# Reading a nanobody interface on a histidine triad protein

A proline sits between a leucine and an isoleucine in a loop of a histidine triad protein from Betaproteobacteria, forming a short nonpolar stretch. That protein is the target here, and the binder is a nanobody, altered one substitution at a time. All structures and effects on binding below come from computation, not from experiment.

The target sequence, possibly one domain of the full protein: MSDCELCIRSTLPILWQNKTFRIVLVNNQNIRGYLRLELIDHVKEIHHLTPAIQSEMYKIINIIEQIITDIYKPEKINLASLGNKTPHLHWHIIARFMNDNFFPESIWADPVRHNKFENSIDEINQLKQQLDLNLNH

The starting nanobody: QVQLVESGGGLVQAGGSLRLSCAASGYTTDNITIGWYRQAPGKERELVAGIFIKYDLTYYADSVKGRFTISRDNAKNTVYLQMNSLKPEDTAVYYCAATDYDDDNKLYWGQGTQVTVSS

Predicted complex (target, then binder):
Amino acid sequence: MSDCELCIRSTLPILWQNKTFRIVLVNNQNIRGYLRLELIDHVKEIHHLTPAIQSEMYKIINIIEQIITDIYKPEKINLASLGNKTPHLHWHIIARFMNDNFFPESIWADPVRHNKFENSIDEINQLKQQLDLNLNH
Amino acid sequence: QVQLVESGGGLVQAGGSLRLSCAASGYTTDNITIGWYRQAPGKERELVAGIFIKYDLTYYADSVKGRFTISRDNAKNTVYLQMNSLKPEDTAVYYCAATDYDDDNKLYWGQGTQVTVSS
């Protein structure tokens, strides 16, 4: 039995997937425009990937950034690849706003505000549509 | 406690259509995905399609995209899978499944319904 929850299946709603990667919506943390890019296979570190997969990963991250920017108009996008709890390669891709609950700190700091931050249905529809249009399966 | 009951399976010729239904009850959250997995003989279950209730967000496996459509009827608590242009490789037991993201991603299964596509 694997201890890696991402190896078993997606633990968040799927927006897009191909044979190598999936993009999921992080909808349980009171943050608008927060996606994860997850490698489907259990690989711990970027340097364990072939150069071709590394290149594909970077291209997908860039496309996600552009889509989030167009839909949400954030102040900044944060990128992070952690994995101390789940050593299965994934990226956090996070729209940041000056009035979000953590700005200017990371989302892993203590919040400094307590606003409700939810995606709208229109934002999710546009996000899904743009991912499908701009990413190959 | 989530309960899922499938119906609509059967035997159909290649190129034909079937509509599967999943009566889903007992969930109290919209933070849930309801969808369909399938299992062909000797293979592992694979995700076919899902709908995330909160946003009506749909997902389709590449192998069924453009041929299958997932939908729901809130008034009847029923999720449908319209399967068009069926191929012999779509032959499998189809399971309705639900993932409750508010309950530690708990996964619920229906009993399954057989779909057989003859050439």

Residues are numbered sequentially along each chain, without an antibody numbering scheme. The proline is the target's P13, and the starting design also touches nearby strands, loops and helices. Each mutant is made from the current lead, the best design so far, and compared with it.

## 1. Y to F at position 55

Changing Y to F at position 55, in CDR2, is expected to enhance affinity. The tyrosine lies against the target's L25, N119, I121 and I124 and hydrogen-bonds to the backbone of N119. Phenylalanine gives up that bond and, in this model, the L25 contact, but keeps the other neighbors and adds S120. Elsewhere, the binder's Y60 and D62 pick up the target's Q17.

A plain ring may suit the two isoleucines better, since a hydroxyl is costly to strip of water. This mutant becomes the current lead.

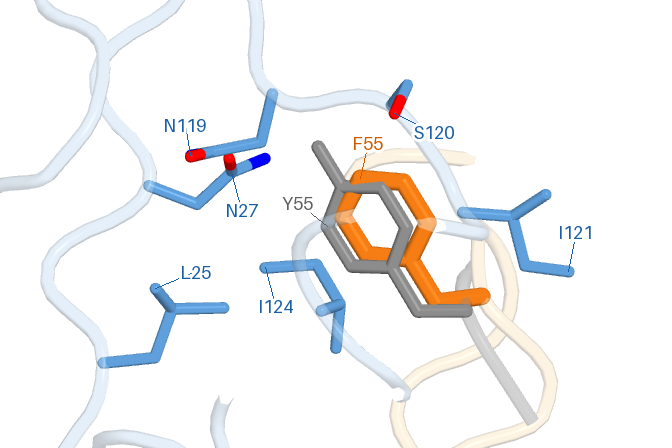
Y to F at position 55 near the target's L25, N119, I121 and I124, with the old side chain gray, the new one orange and target residues blue. Each close-up shows one of several predicted models, with close polar atoms joined by dashes; only those that persist from model to model count as bonds in the text.

## 2. Y to Q at position 101

With Y to Q at position 101, in CDR3, the mutant scores above the current lead. The tyrosine covers the target's L12 and P13 and bonds to the backbone of T11. Glutamine stays with L12 but reaches N27, hydrogen-bonding to its backbone. The binder's T99 now bonds to the T11 backbone, while its D62 leaves the target's Q17.

The flexible amide seems to satisfy another backbone group without leaving T11 unpartnered. The substitution is carried forward alongside F55.

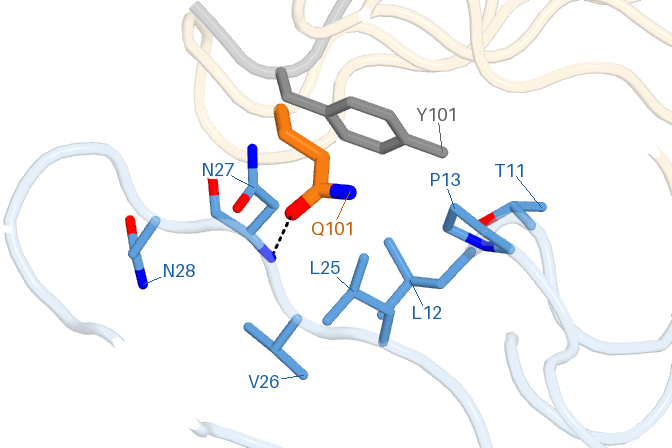
Y to Q at position 101, with the target's T11, L12, P13 and N27.

## 3. F to V at position 52

Substituting F to V at position 52, in CDR2, is expected to reduce affinity sharply. The phenylalanine spans the target's P13, L25 and N27, whereas valine reaches only P13. A few contacts appear elsewhere, but the binder's F55 loses L25, its T99 loses the bond to T11, and its Q101 loses L12.

Valine is nonpolar too, but probably too short to bridge this surface. The lead keeps F52.

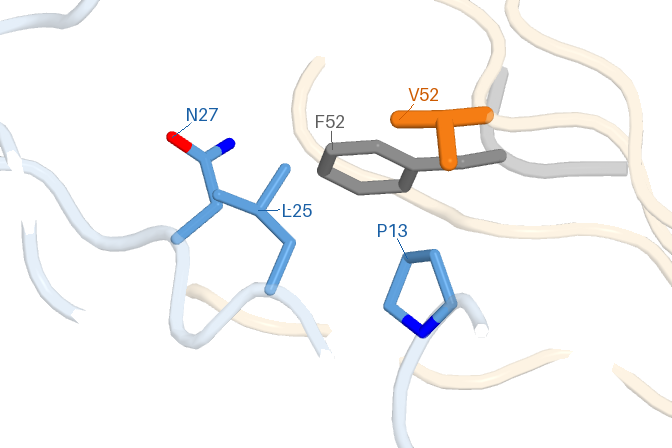
F to V at position 52, beside the target's P13, L25 and N27.

## 4. L to Y at position 57

The mutant with L to Y at position 57, also in CDR2, scores about level with the current lead. Leucine rests against the target's L15 and K128. Tyrosine holds on to L15, trades K128 for P13 and hydrogen-bonds to the backbone of I14, while the binder's F55 slips off the target's L25.

The gains and losses appear to cancel. There is room for a ring here, but no clear benefit, so L57 stays.

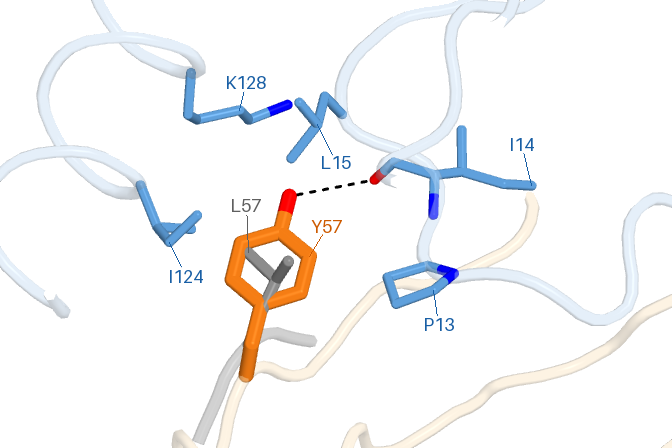
L to Y at position 57, among the target's P13, I14, L15 and K128.

## 5. N to S at position 31

In CDR1, N to S at position 31 scores far below the current lead. The asparagine hydrogen-bonds to both the backbone and the side chain of the target's N27. With serine, the nanobody cannot be placed reliably, so there are no new contacts to read.

An amide can donate and accept hydrogen bonds through separate atoms, an arrangement that a shorter hydroxyl side chain is unlikely to reproduce.

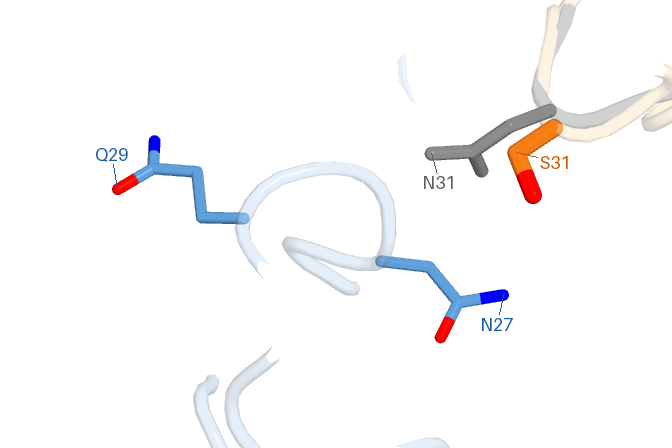
N to S at position 31, near the target's N27 and Q29.

## 6. T to D at position 58

Expected affinity is essentially unchanged by T to D at position 58, in CDR2. The threonine bonds to the target's K128 through its own backbone. Aspartate makes no lasting contact with the target, and the binder's L107 also comes away from the target's T11.

One might expect an acid to pair with the lysine, but no steady salt bridge forms. The backbone bond looks dispensable, and the lead is unchanged.

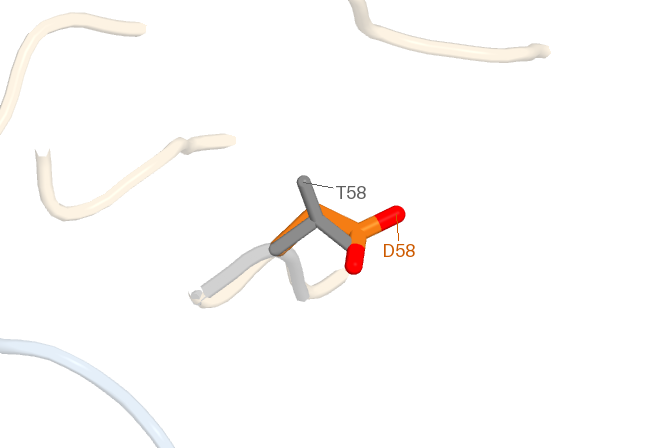
T to D at position 58, with no target residue close enough to be drawn.

## 7. Y to T at position 59

Y to T at position 59, in CDR2, is expected to reduce affinity. The tyrosine lies across the target's P13 and I14, and threonine retains only I14. The loss spreads: the binder's F52 leaves the target's L25, and its L57 leaves L15 and K128.

Aromatic rings stack well against proline, and this one may also hold its CDR2 neighbors in place.

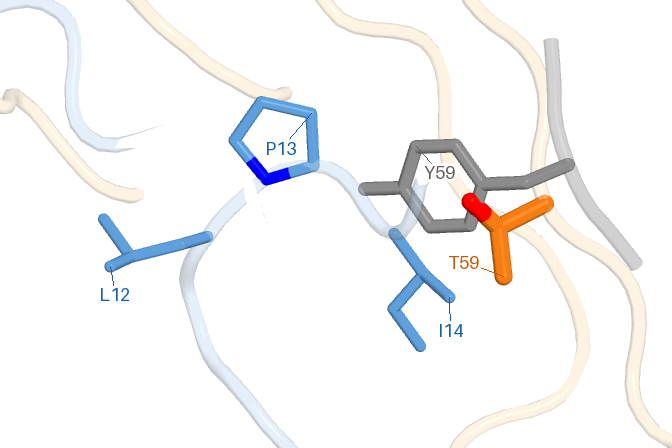
Y to T at position 59, beside the target's L12, P13 and I14.

## 8. T to I at position 58

A mutant carrying T to I at position 58 scores below the current lead. Like aspartate, isoleucine lacks the backbone bond to the target's K128 and finds no stable partner. In addition, the binder's Y37 loses its bond to the backbone of the target's S10, while the binder's F52 and Y59 lose L25 and P13, respectively.

The K128 bond is an unlikely explanation, because aspartate drops it at no apparent cost. Isoleucine may instead disturb how the binder sits.

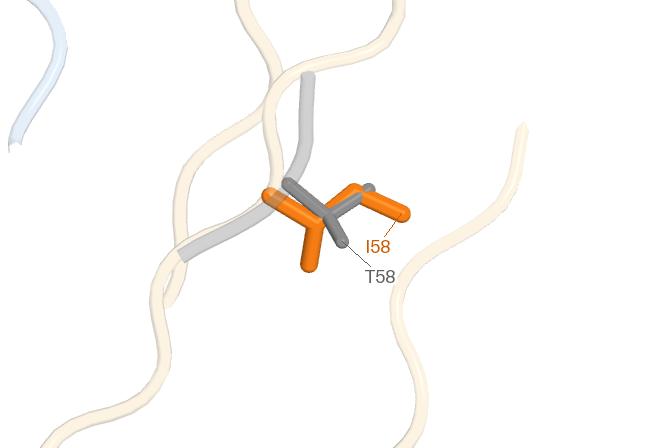
T to I at position 58, where no target residue is near enough to show.

## 9. N to M at position 105

A large drop in affinity is expected from N to M at position 105, in CDR3. The asparagine only grazes the target's L12. Methionine meets the target's L6, R36 and H90, away from the lead's site, in a changed pose.

The long nonpolar side chain may favor a poorer way of docking, though the contacts do not establish why. New contacts alone do not make a better design.

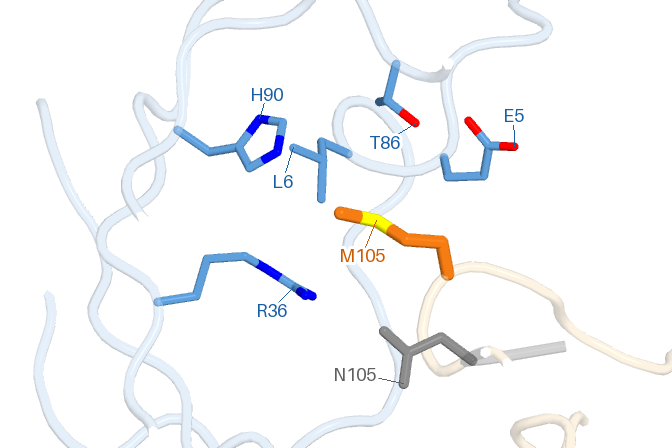
N to M at position 105, with the old binder laid onto the new pose near the target's L6, R36 and H90.

## 10. N to G at position 31

With N to G at position 31, the design scores far below the current lead. Glycine has no side chain to replace the asparagine's bonds to the target's N27, and no dependable binding arrangement emerges.

Added flexibility in CDR1 could contribute, but the missing amide is the simpler explanation, since it also fits serine.

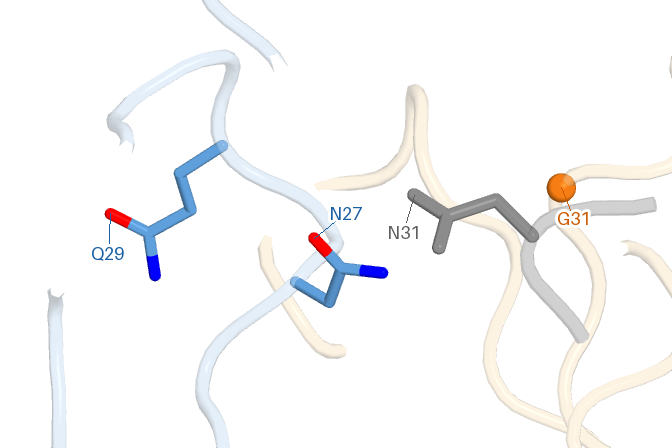
N to G at position 31, with the target's N27 and Q29.

## 11. N to K at position 31

N to K at position 31 is expected to reduce affinity greatly. In place of the asparagine's pairing with the target's N27, the model again offers no trustworthy complex.

Lysine has ample reach, but its charged tip can only donate hydrogen bonds. Together with serine and glycine, it suggests that this position needs the particular length and bonding pattern of asparagine.

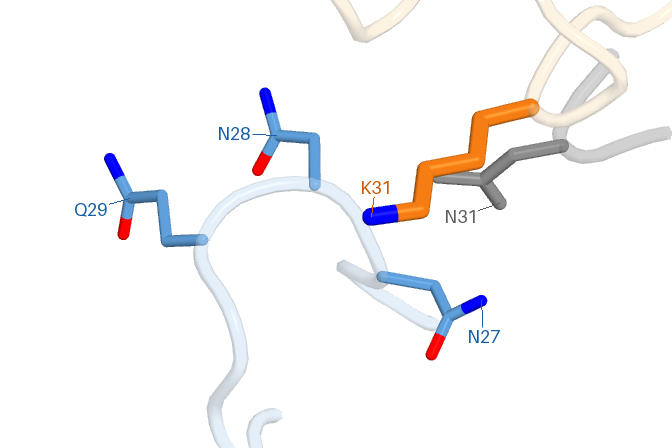
N to K at position 31, near the target's N27, N28 and Q29.

## 12. Y to K at position 59

The substitution Y to K at position 59 scores far below the current lead. Lysine keeps the target's I14 and hydrogen-bonds to the backbones of S10 and L12, but gives up the tyrosine's contact with P13. The binder's F52, L57 and T99 lose their holds on the target's L25, L15 and T11, respectively.

As with threonine, losing the ring accompanies a looser interface, and the new hydrogen bonds apparently cannot compensate.

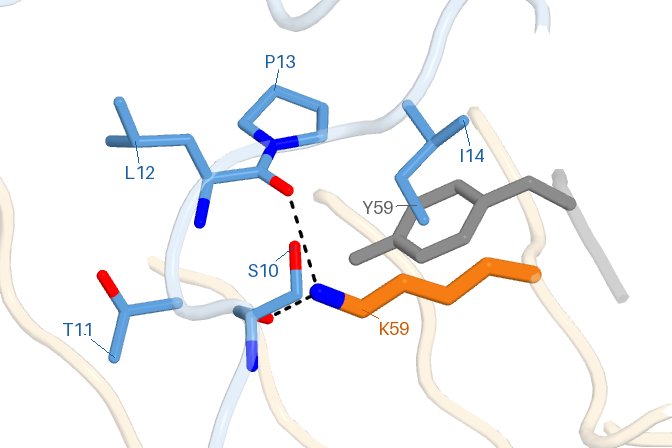
Y to K at position 59, along the target's loop from S10 to I14.

## 13. T to M at position 33

Introducing T to M at position 33, in CDR1, is expected to reduce affinity severely. The threonine just brushes the target's T11 and P13, and the methionine mutant has no well-defined position on the target.

Such light contacts do not explain so large an effect. One possibility is that a longer side chain crowds the proline loop.

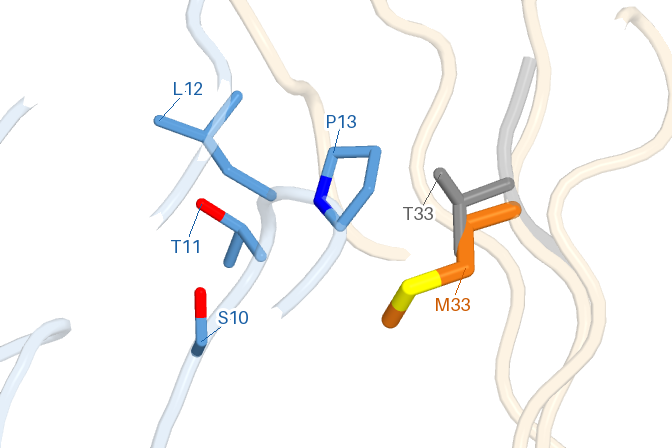
T to M at position 33, facing the target's S10, T11, L12 and P13.

## 14. L to S at position 57

For L to S at position 57, the mutant scores far below the current lead. Serine hydrogen-bonds to the target's K128 but abandons the leucine's nonpolar contact with L15. The binder's L107 also loses the target's T11.

Leucine and tyrosine both cover L15, and a small polar side chain probably cannot replace that buried surface.

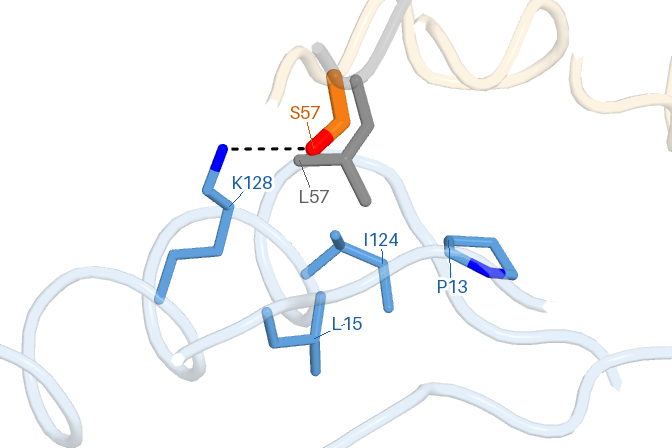
L to S at position 57, with the target's L15, I124 and K128.

## 15. L to Q at position 57

L to Q at position 57 is expected to reduce affinity, though less than serine does. Glutamine exchanges the leucine's contacts with the target's L15 and K128 for a bond to the I14 backbone, and the binder's F55 loses the target's L25.

The comparison with tyrosine is instructive. It makes the same bond and also costs F55 that contact, yet it keeps L15 and holds level. Covering L15 therefore seems to be what counts.

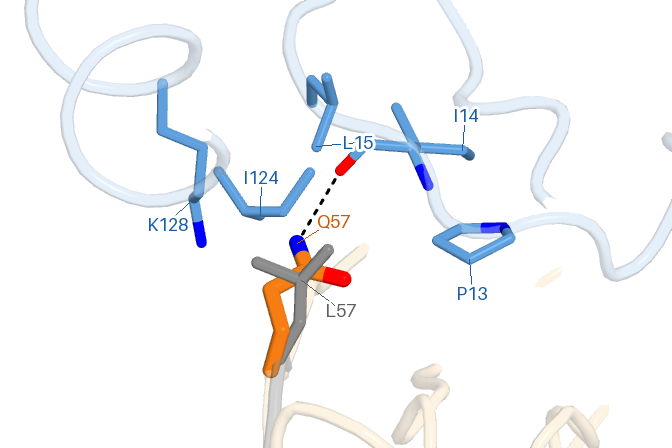
L to Q at position 57, near the target's I14, L15 and K128.

## 16. Y to L at position 59

The mutant with Y to L at position 59 scores far below the current lead. Where tyrosine covers the target's P13 and I14, leucine yields no convincing docked structure.

Nonpolar character is evidently not enough. All the replacements here lack a flat ring, which may be what the proline needs.

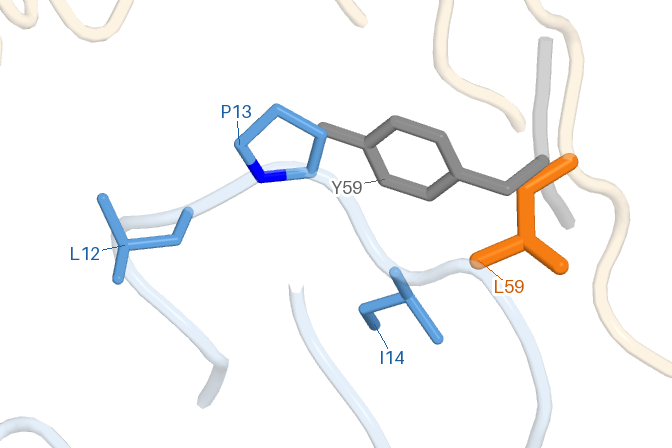
Y to L at position 59, next to the target's L12, P13 and I14.

## The best design

The best design is mutant 2, combining Y to F at position 55 with Y to Q at position 101. It scores far above the starting nanobody, although its predicted interface is only moderately confident.

Its sequence: QVQLVESGGGLVQAGGSLRLSCAASGYTTDNITIGWYRQAPGKERELVAGIFIKFDLTYYADSVKGRFTISRDNAKNTVYLQMNSLKPEDTAVYYCAATDQDDDNKLYWGQGTQVTVSS

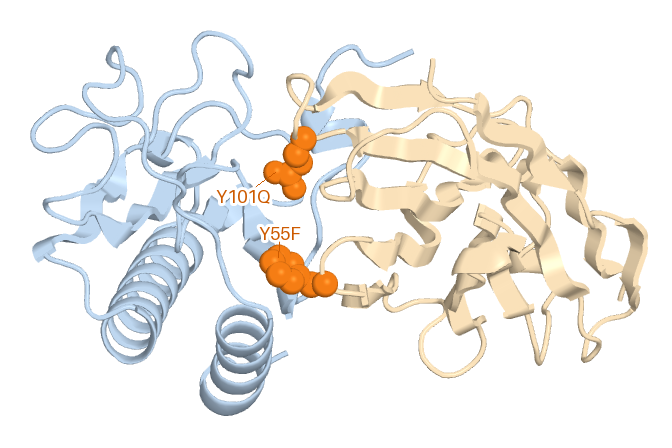
The final complex, with the target pale blue, the binder pale orange and the side chains that differ from the start shown as orange spheres.

## What this target wants from a binder

The predictions favor a nonpolar CDR2 surface. The binder's F52 bridges the target's P13, L25 and N27, and its Y59 covers P13 and I14, both apparently needing their rings. Binder position 55 prefers phenylalanine to tyrosine beside the target's I121 and I124, while position 57 needs enough nonpolar bulk to cover the target's L15, from leucine or tyrosine.

Around the target's N27, the predictions favor amides: asparagine at binder position 31 and glutamine at 101. Binder position 58 accepts threonine or aspartate more readily than isoleucine.

The models argue against replacing N31 in the binder, shrinking its aromatic side chains at 52 and 59, or putting methionine at the lightly contacting positions 33 and 105. They also disfavor trading nonpolar contact with the target's P13 or L15 for hydrogen bonds at binder positions 59 and 57.